The starting design was a 125-residue nanobody directed at a bacterial RidA family protein, and it had no well-defined way of sitting on that target. All the structures here were computer models, and the effects on binding were predicted from their interfaces, not measured.

Target sequence: MTTRENISIPNVAEPADPRVGSQCIRKGDLLFISGQIAMDDGELVGPNDPLEQCRQCLRHIETYVSRAGGTLDDVVSLDIFLTDIRYRPAAGQARAEFFNEPGPSATVVGGVDLAFEGLLVEISARAVLS

Starting nanobody: EVQLLESGGGEVQPGGSLRLSCAASGFNVRYSVTSWYRQAPGKQREWVSTIIFNGSTKYAESVKGRFTISRDNAKNTLYLQMSSLRAEDTAVYYCAKHKKFSLSNYGYGSDDAYWGQGTLVTVKP

Numbering is sequential along each chain, with no antibody scheme applied.

## Round 1: Ser102Trp

Put simply, Ser102Trp in CDR3 was predicted to make the binder stick less tightly. A small hydroxyl side chain became a bulky indole, but neither version docked reliably, so no contact could be blamed.

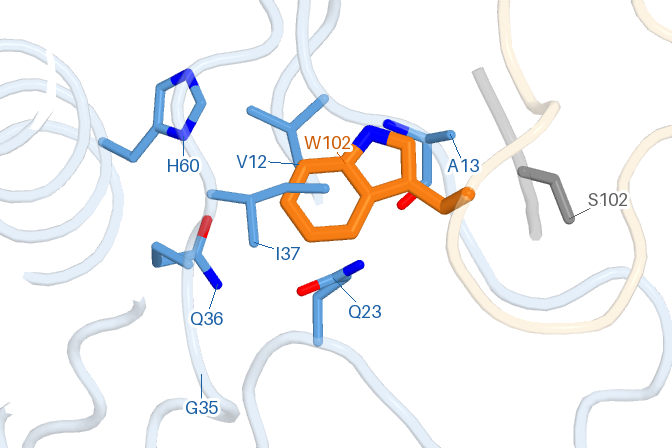
Ser102Trp, with the old side chain gray, the new one orange, and target residues including Ala13, Gln23 and Ile37 blue. These views use one predicted model apiece and draw its polar contacts as dashes; some don't hold up in repeat predictions, and the text doesn't count them.

## Round 2: Val33His

The thing to know about Val33His in CDR1 is that it weakened the modelled interaction. Histidine is larger and more polar than valine, though without a settled pose the cause stayed open.

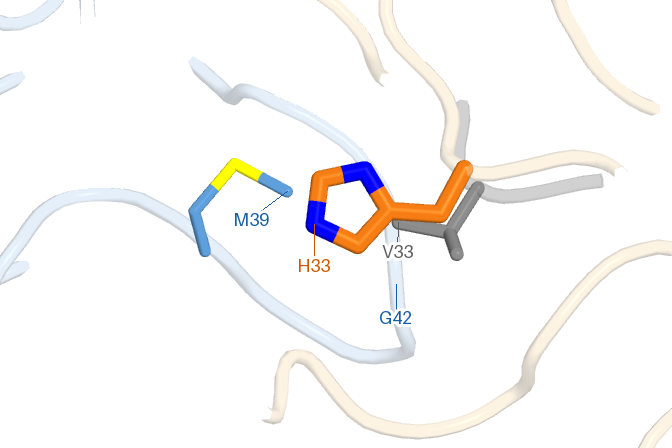
Val33His with target Met39 and Gly42.

## Round 3: Phe53Tyr

The sequence containing Phe53Tyr was predicted to bind more loosely. This added only a hydroxyl to a CDR2 ring. Burying an unpaired hydroxyl can be costly, but the placement was too uncertain to show that here.

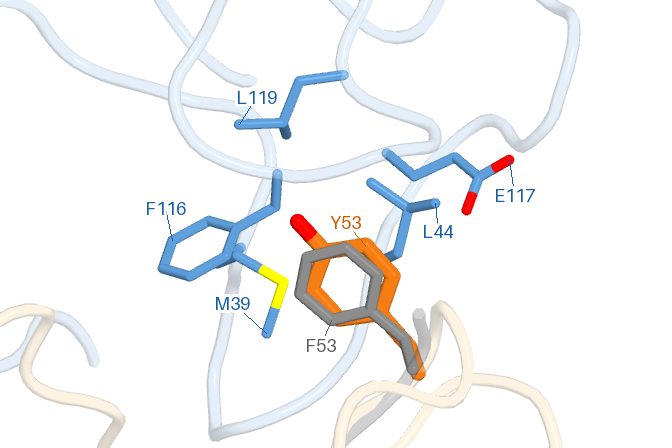
Phe53Tyr with target Met39, Leu44, Phe116 and Leu119.

## Round 4: Lys97Asn

Had Lys97Asn gone ahead, it would have given a poorer predicted binder than the running best. It shortened a side chain at the start of CDR3 and removed a positive charge, again with no dependable contacts to interpret.

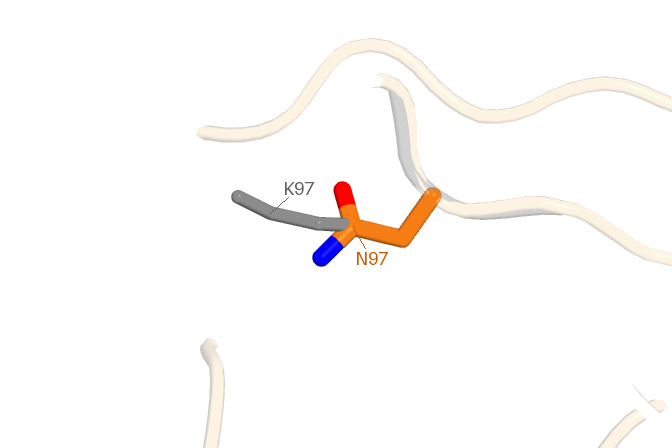
Lys97Asn, with the old binder laid onto the new pose and no target residue near enough to draw.

## Round 5: Phe101Met

Carrying Phe101Met, the nanobody was expected to bind less readily. A flexible thioether replaced a rigid CDR3 ring, and the docking stayed too ambiguous to explain the loss. The start remained the running best.

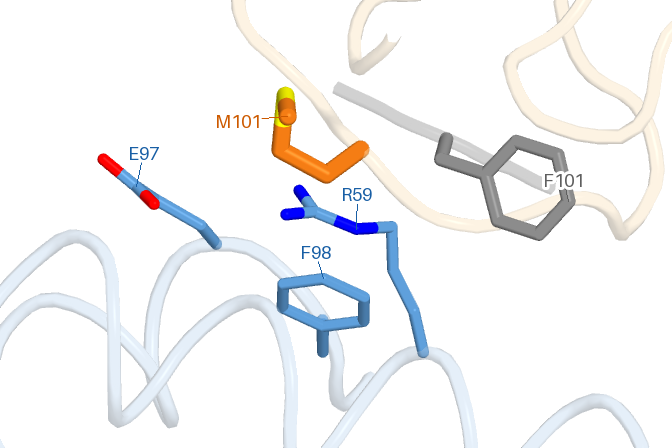
Phe101Met with target Arg59, Glu97 and Phe98, the old binder laid onto the new pose.

## Round 6: Ser104Phe

Predicted engagement of the target by the Ser104Phe variant intensified greatly. The nanobody now took up a defined pose, with the new CDR3 ring lying against target Pro15, Val20, Gly21, Ser22 and Gln23. Proline, valine and the exposed backbone at glycine make a good seat for an aromatic ring, which probably covered surface that serine could not. This became the running best.

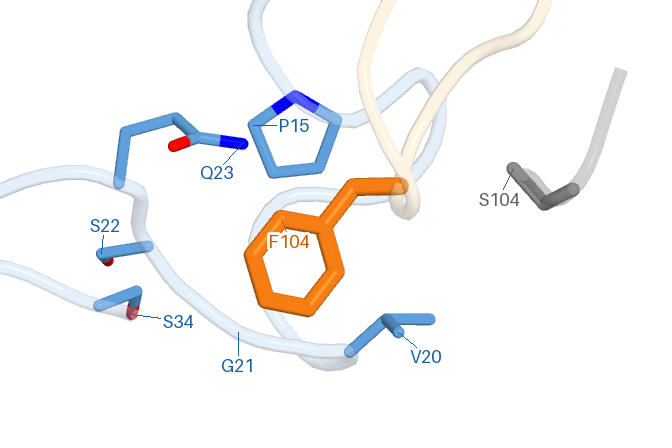
Ser104Phe with target Pro15 and Val20 through Gln23, the old binder laid onto the new pose.

## Round 7: Phe104Trp

Put simply, Phe104Trp left the modelled binder sticking about as before. The indole kept most of the same target neighbours, exchanging Val20 for Ser34. The site apparently accepted a larger ring without rewarding it, and Phe104 stayed.

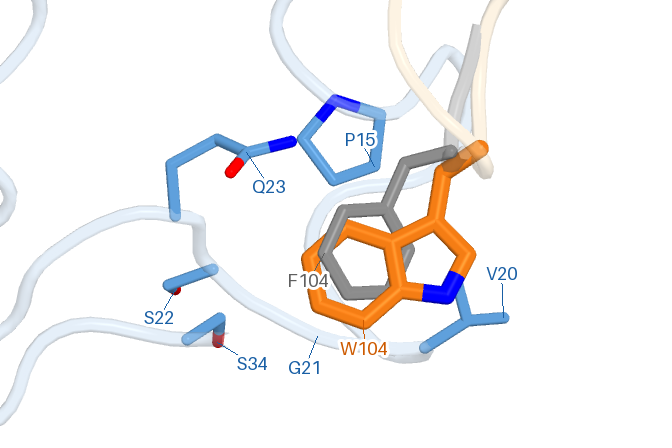
Phe104Trp with target Pro15, Val20, Gln23 and Ser34.

## Round 8: Tyr106Trp

The thing to know about Tyr106Trp is that it strengthened the predicted interaction. Both CDR3 side chains rested on target Phe116, and the broader indole may have covered that ring better. Elsewhere, binder Lys100 picked up target Asn11 while binder Phe104 let go of target Gly21 and Ser22, so the gain need not have been purely local. Trp106 was carried forward.

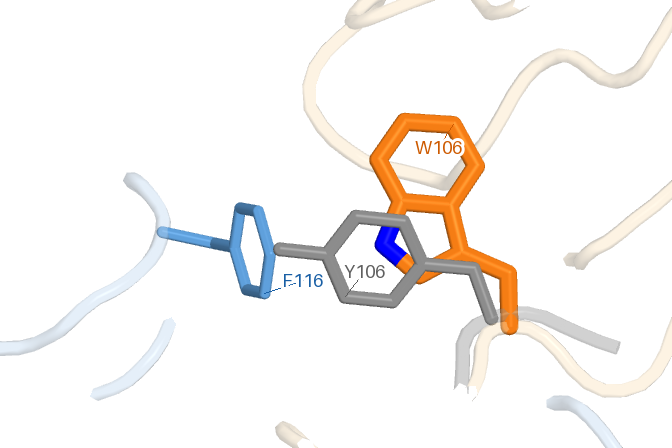
Tyr106Trp with target Phe116.

## Round 9: Lys100Phe

The sequence containing Lys100Phe was computed to bind far more loosely. The CDR3 lysine had run along target Pro10, Asn11, Val12 and Ala13, and the ring kept all but Asn11. However, binder Phe101 and Ser102 lost their hydrogen bonds to the target Ala13 backbone, and binder Lys97 no longer packed against target Glu43. The stiffer side chain probably pushed the loop out of register, and it was not kept.

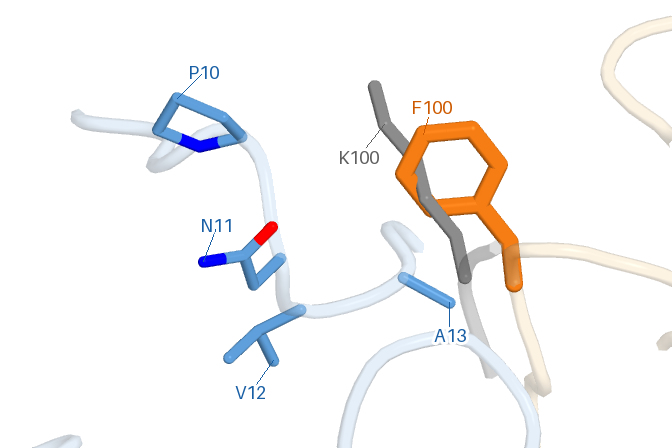
Lys100Phe with target Pro10 through Ala13.

## Round 10: Tyr114Asn

Had Tyr114Asn gone ahead, it would have roughly matched the running best in predicted binding. The tyrosine, at the end of CDR3, hydrogen-bonded to target Asp41, whereas asparagine made no lasting contact. That bond seemed to be worth little, though Tyr114 was retained.

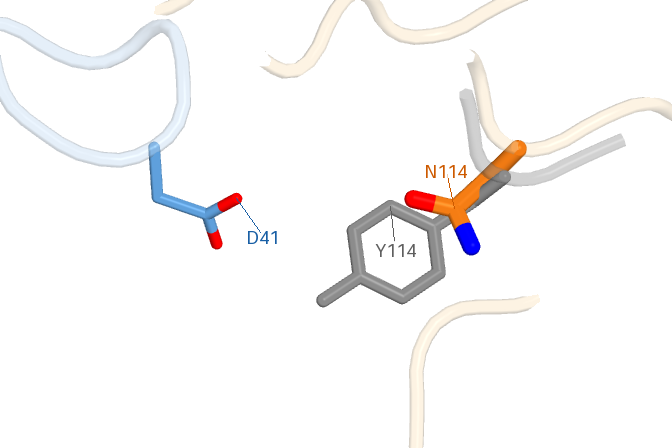
Tyr114Asn with target Asp41.

## Round 11: Val33Ala

With Val33Ala, the nanobody was expected to bind less readily. The main-chain hydrogen bond to target Gly42 survived, while binder Tyr114 lost its bond to target Asp41. Since that bond had just looked dispensable, the contacts did not really explain the drop. Valine, which stayed, may have been a better size to support CDR1 than either alanine or histidine.

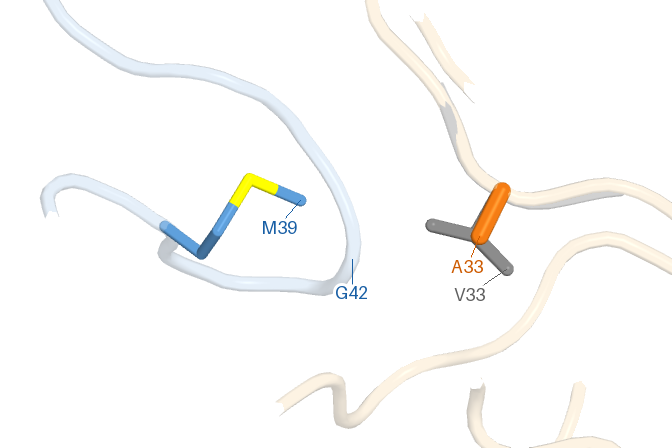
Val33Ala with target Met39 and Gly42.

## Round 12: Asn54His

Modelled engagement of the target by the Asn54His variant waned. The CDR2 asparagine had touched both Phe116 and Glu117 of the target, but histidine reached only Glu117. The compact amide presumably fitted this loop better, and it remained.

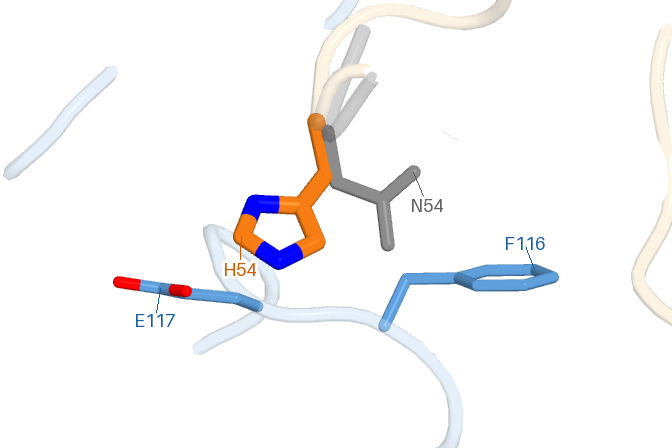
Asn54His with target Phe116 and Glu117.

## Round 13: Ser32Trp, Val33Thr and Phe104Thr

Put simply, Ser32Trp, Val33Thr and Phe104Thr together were predicted to make the binder stick far less tightly. In the running best, Ser32 hydrogen-bonded to target Glu43, Val33 paired backbones with target Gly42, and Phe104 leaned on target Pro15. The variant had no reliable pose and was dropped. Added bulk in CDR1 and the missing CDR3 ring were both plausible causes, but the three changes could not be separated.

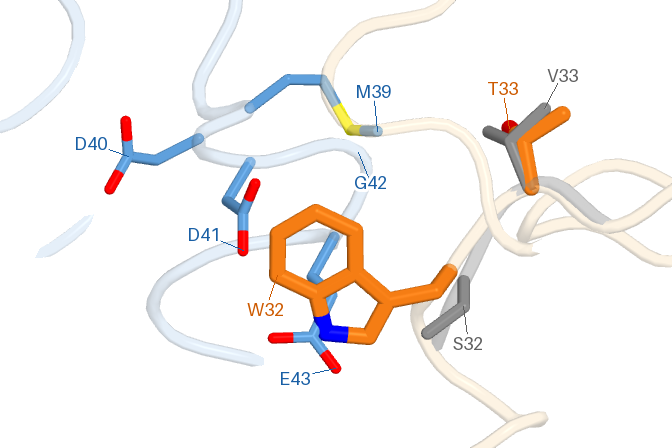
Ser32Trp and Val33Thr with target Met39 through Glu43, the variant laid onto the earlier pose.

## Round 14: Ser32Lys

The thing to know about Ser32Lys is that it sharply weakened the computed interaction. Lysine might seem a natural partner for target Glu43, to which the serine had bonded, yet the whole pose became uncertain. Lack of room may have outweighed charge here, and the running best stood.

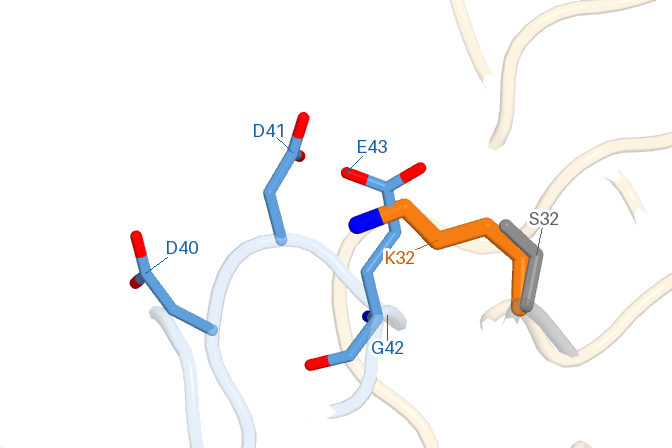
Ser32Lys with target Asp40 through Glu43, the variant laid onto the earlier pose.

## Round 15: Ser102Asp

The sequence containing Ser102Asp was predicted to bind more loosely. Serine had nestled against target Ala13 and hydrogen-bonded to its backbone, whereas aspartate only grazed Ala13 through Ala16. Binder Phe101 also lost its backbone bond to Ala13, and binder Asn54 and Lys100 slipped off target Phe116 and Asn11, respectively. Taken with the earlier tryptophan, this suggested a preference for a small, neutral hydrogen-bonding group. Ser102 stayed.

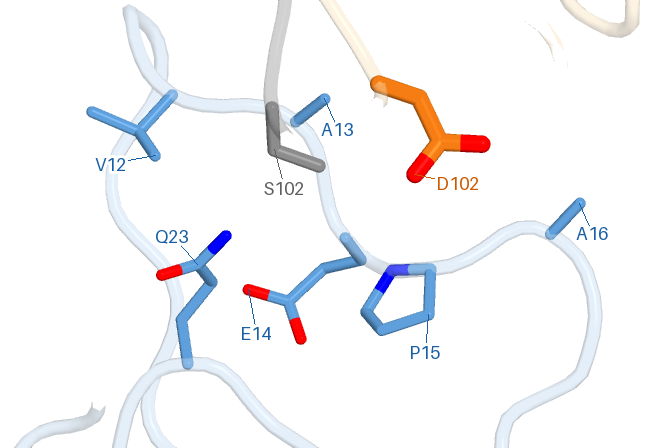
Ser102Asp with target Val12 through Ala16 and Gln23.

## Round 16: Ser32Ala, Lys99Arg and Phe104Tyr

With Ser32Ala, Lys99Arg and Phe104Tyr in place, the variant was predicted to outperform the running best. Ala32 gave up the hydrogen bond to target Glu43 and merely brushed it and Gly42. Arg99 in CDR3 kept the lysine's backbone bond to target Gly42 and added a salt bridge to target Asp41. Tyr104 sat against target Gly21, where phenylalanine had touched Pro15. The salt bridge was an attractive explanation, since guanidinium pairs well with carboxylate, but no substitution was tested alone. All three were kept.

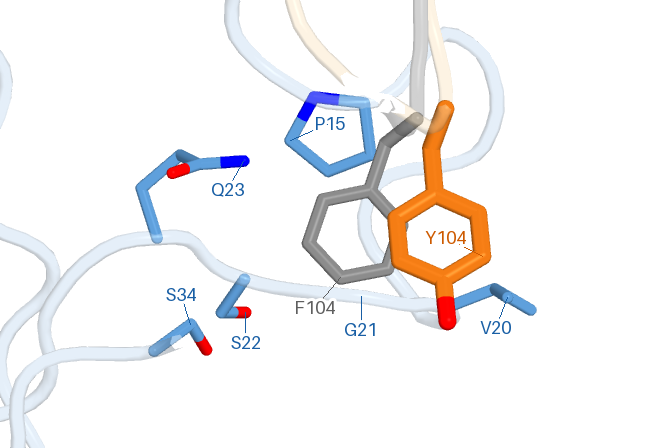
Phe104Tyr with target Pro15, Val20 through Gln23, and Ser34.

## What the target wants

The best design overall carried Ser32Ala, Lys99Arg, Ser104Tyr and Tyr106Trp relative to the start. It had a well-defined modelled interface and was predicted to bind far better.

Final nanobody: EVQLLESGGGEVQPGGSLRLSCAASGFNVRYAVTSWYRQAPGKQREWVSTIIFNGSTKYAESVKGRFTISRDNAKNTLYLQMSSLRAEDTAVYYCAKHRKFSLYNWGYGSDDAYWGQGTLVTVKP

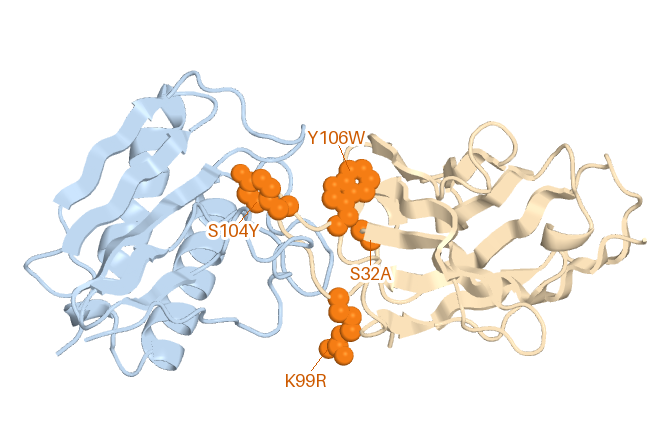
The whole final complex, with the target pale blue, the binder pale orange, and side chains that differ from the start as orange spheres.

The predictions favored aromatic side chains on the target's nonpolar surfaces. A ring at binder position 104, beside target Pro15 and Gly21, brought the largest gain: phenylalanine and tryptophan served about equally, and tyrosine worked in combination. Target Phe116 gathered binder Ile52, Phe53, Phe101, Leu103 and Trp106 around it, with tryptophan preferred to tyrosine at 106. Phenylalanine was preferred at 53 and 101, although those comparisons came before the pose settled.

They also favored close backbone pairing with two target loops. Binder Tyr31, Val33 and Arg99 bonded to the main chain at target Leu44 and Gly42, while binder Lys97 and Arg99 supplied positive charge to that acidic loop, at Asp41 and Glu43. Binder Lys100, Phe101, Ser102 and Asn105 followed the target from Pro10 to Pro15, where a flexible lysine at 100 and a small serine at 102 appeared to protect the hydrogen bonds to Ala13.

On these predictions, a binder should keep position 32 small, valine at 33 and asparagine at 54, and should avoid lysine at 32, phenylalanine at 100, and bulk or negative charge at 102. Position 114 looked more forgiving.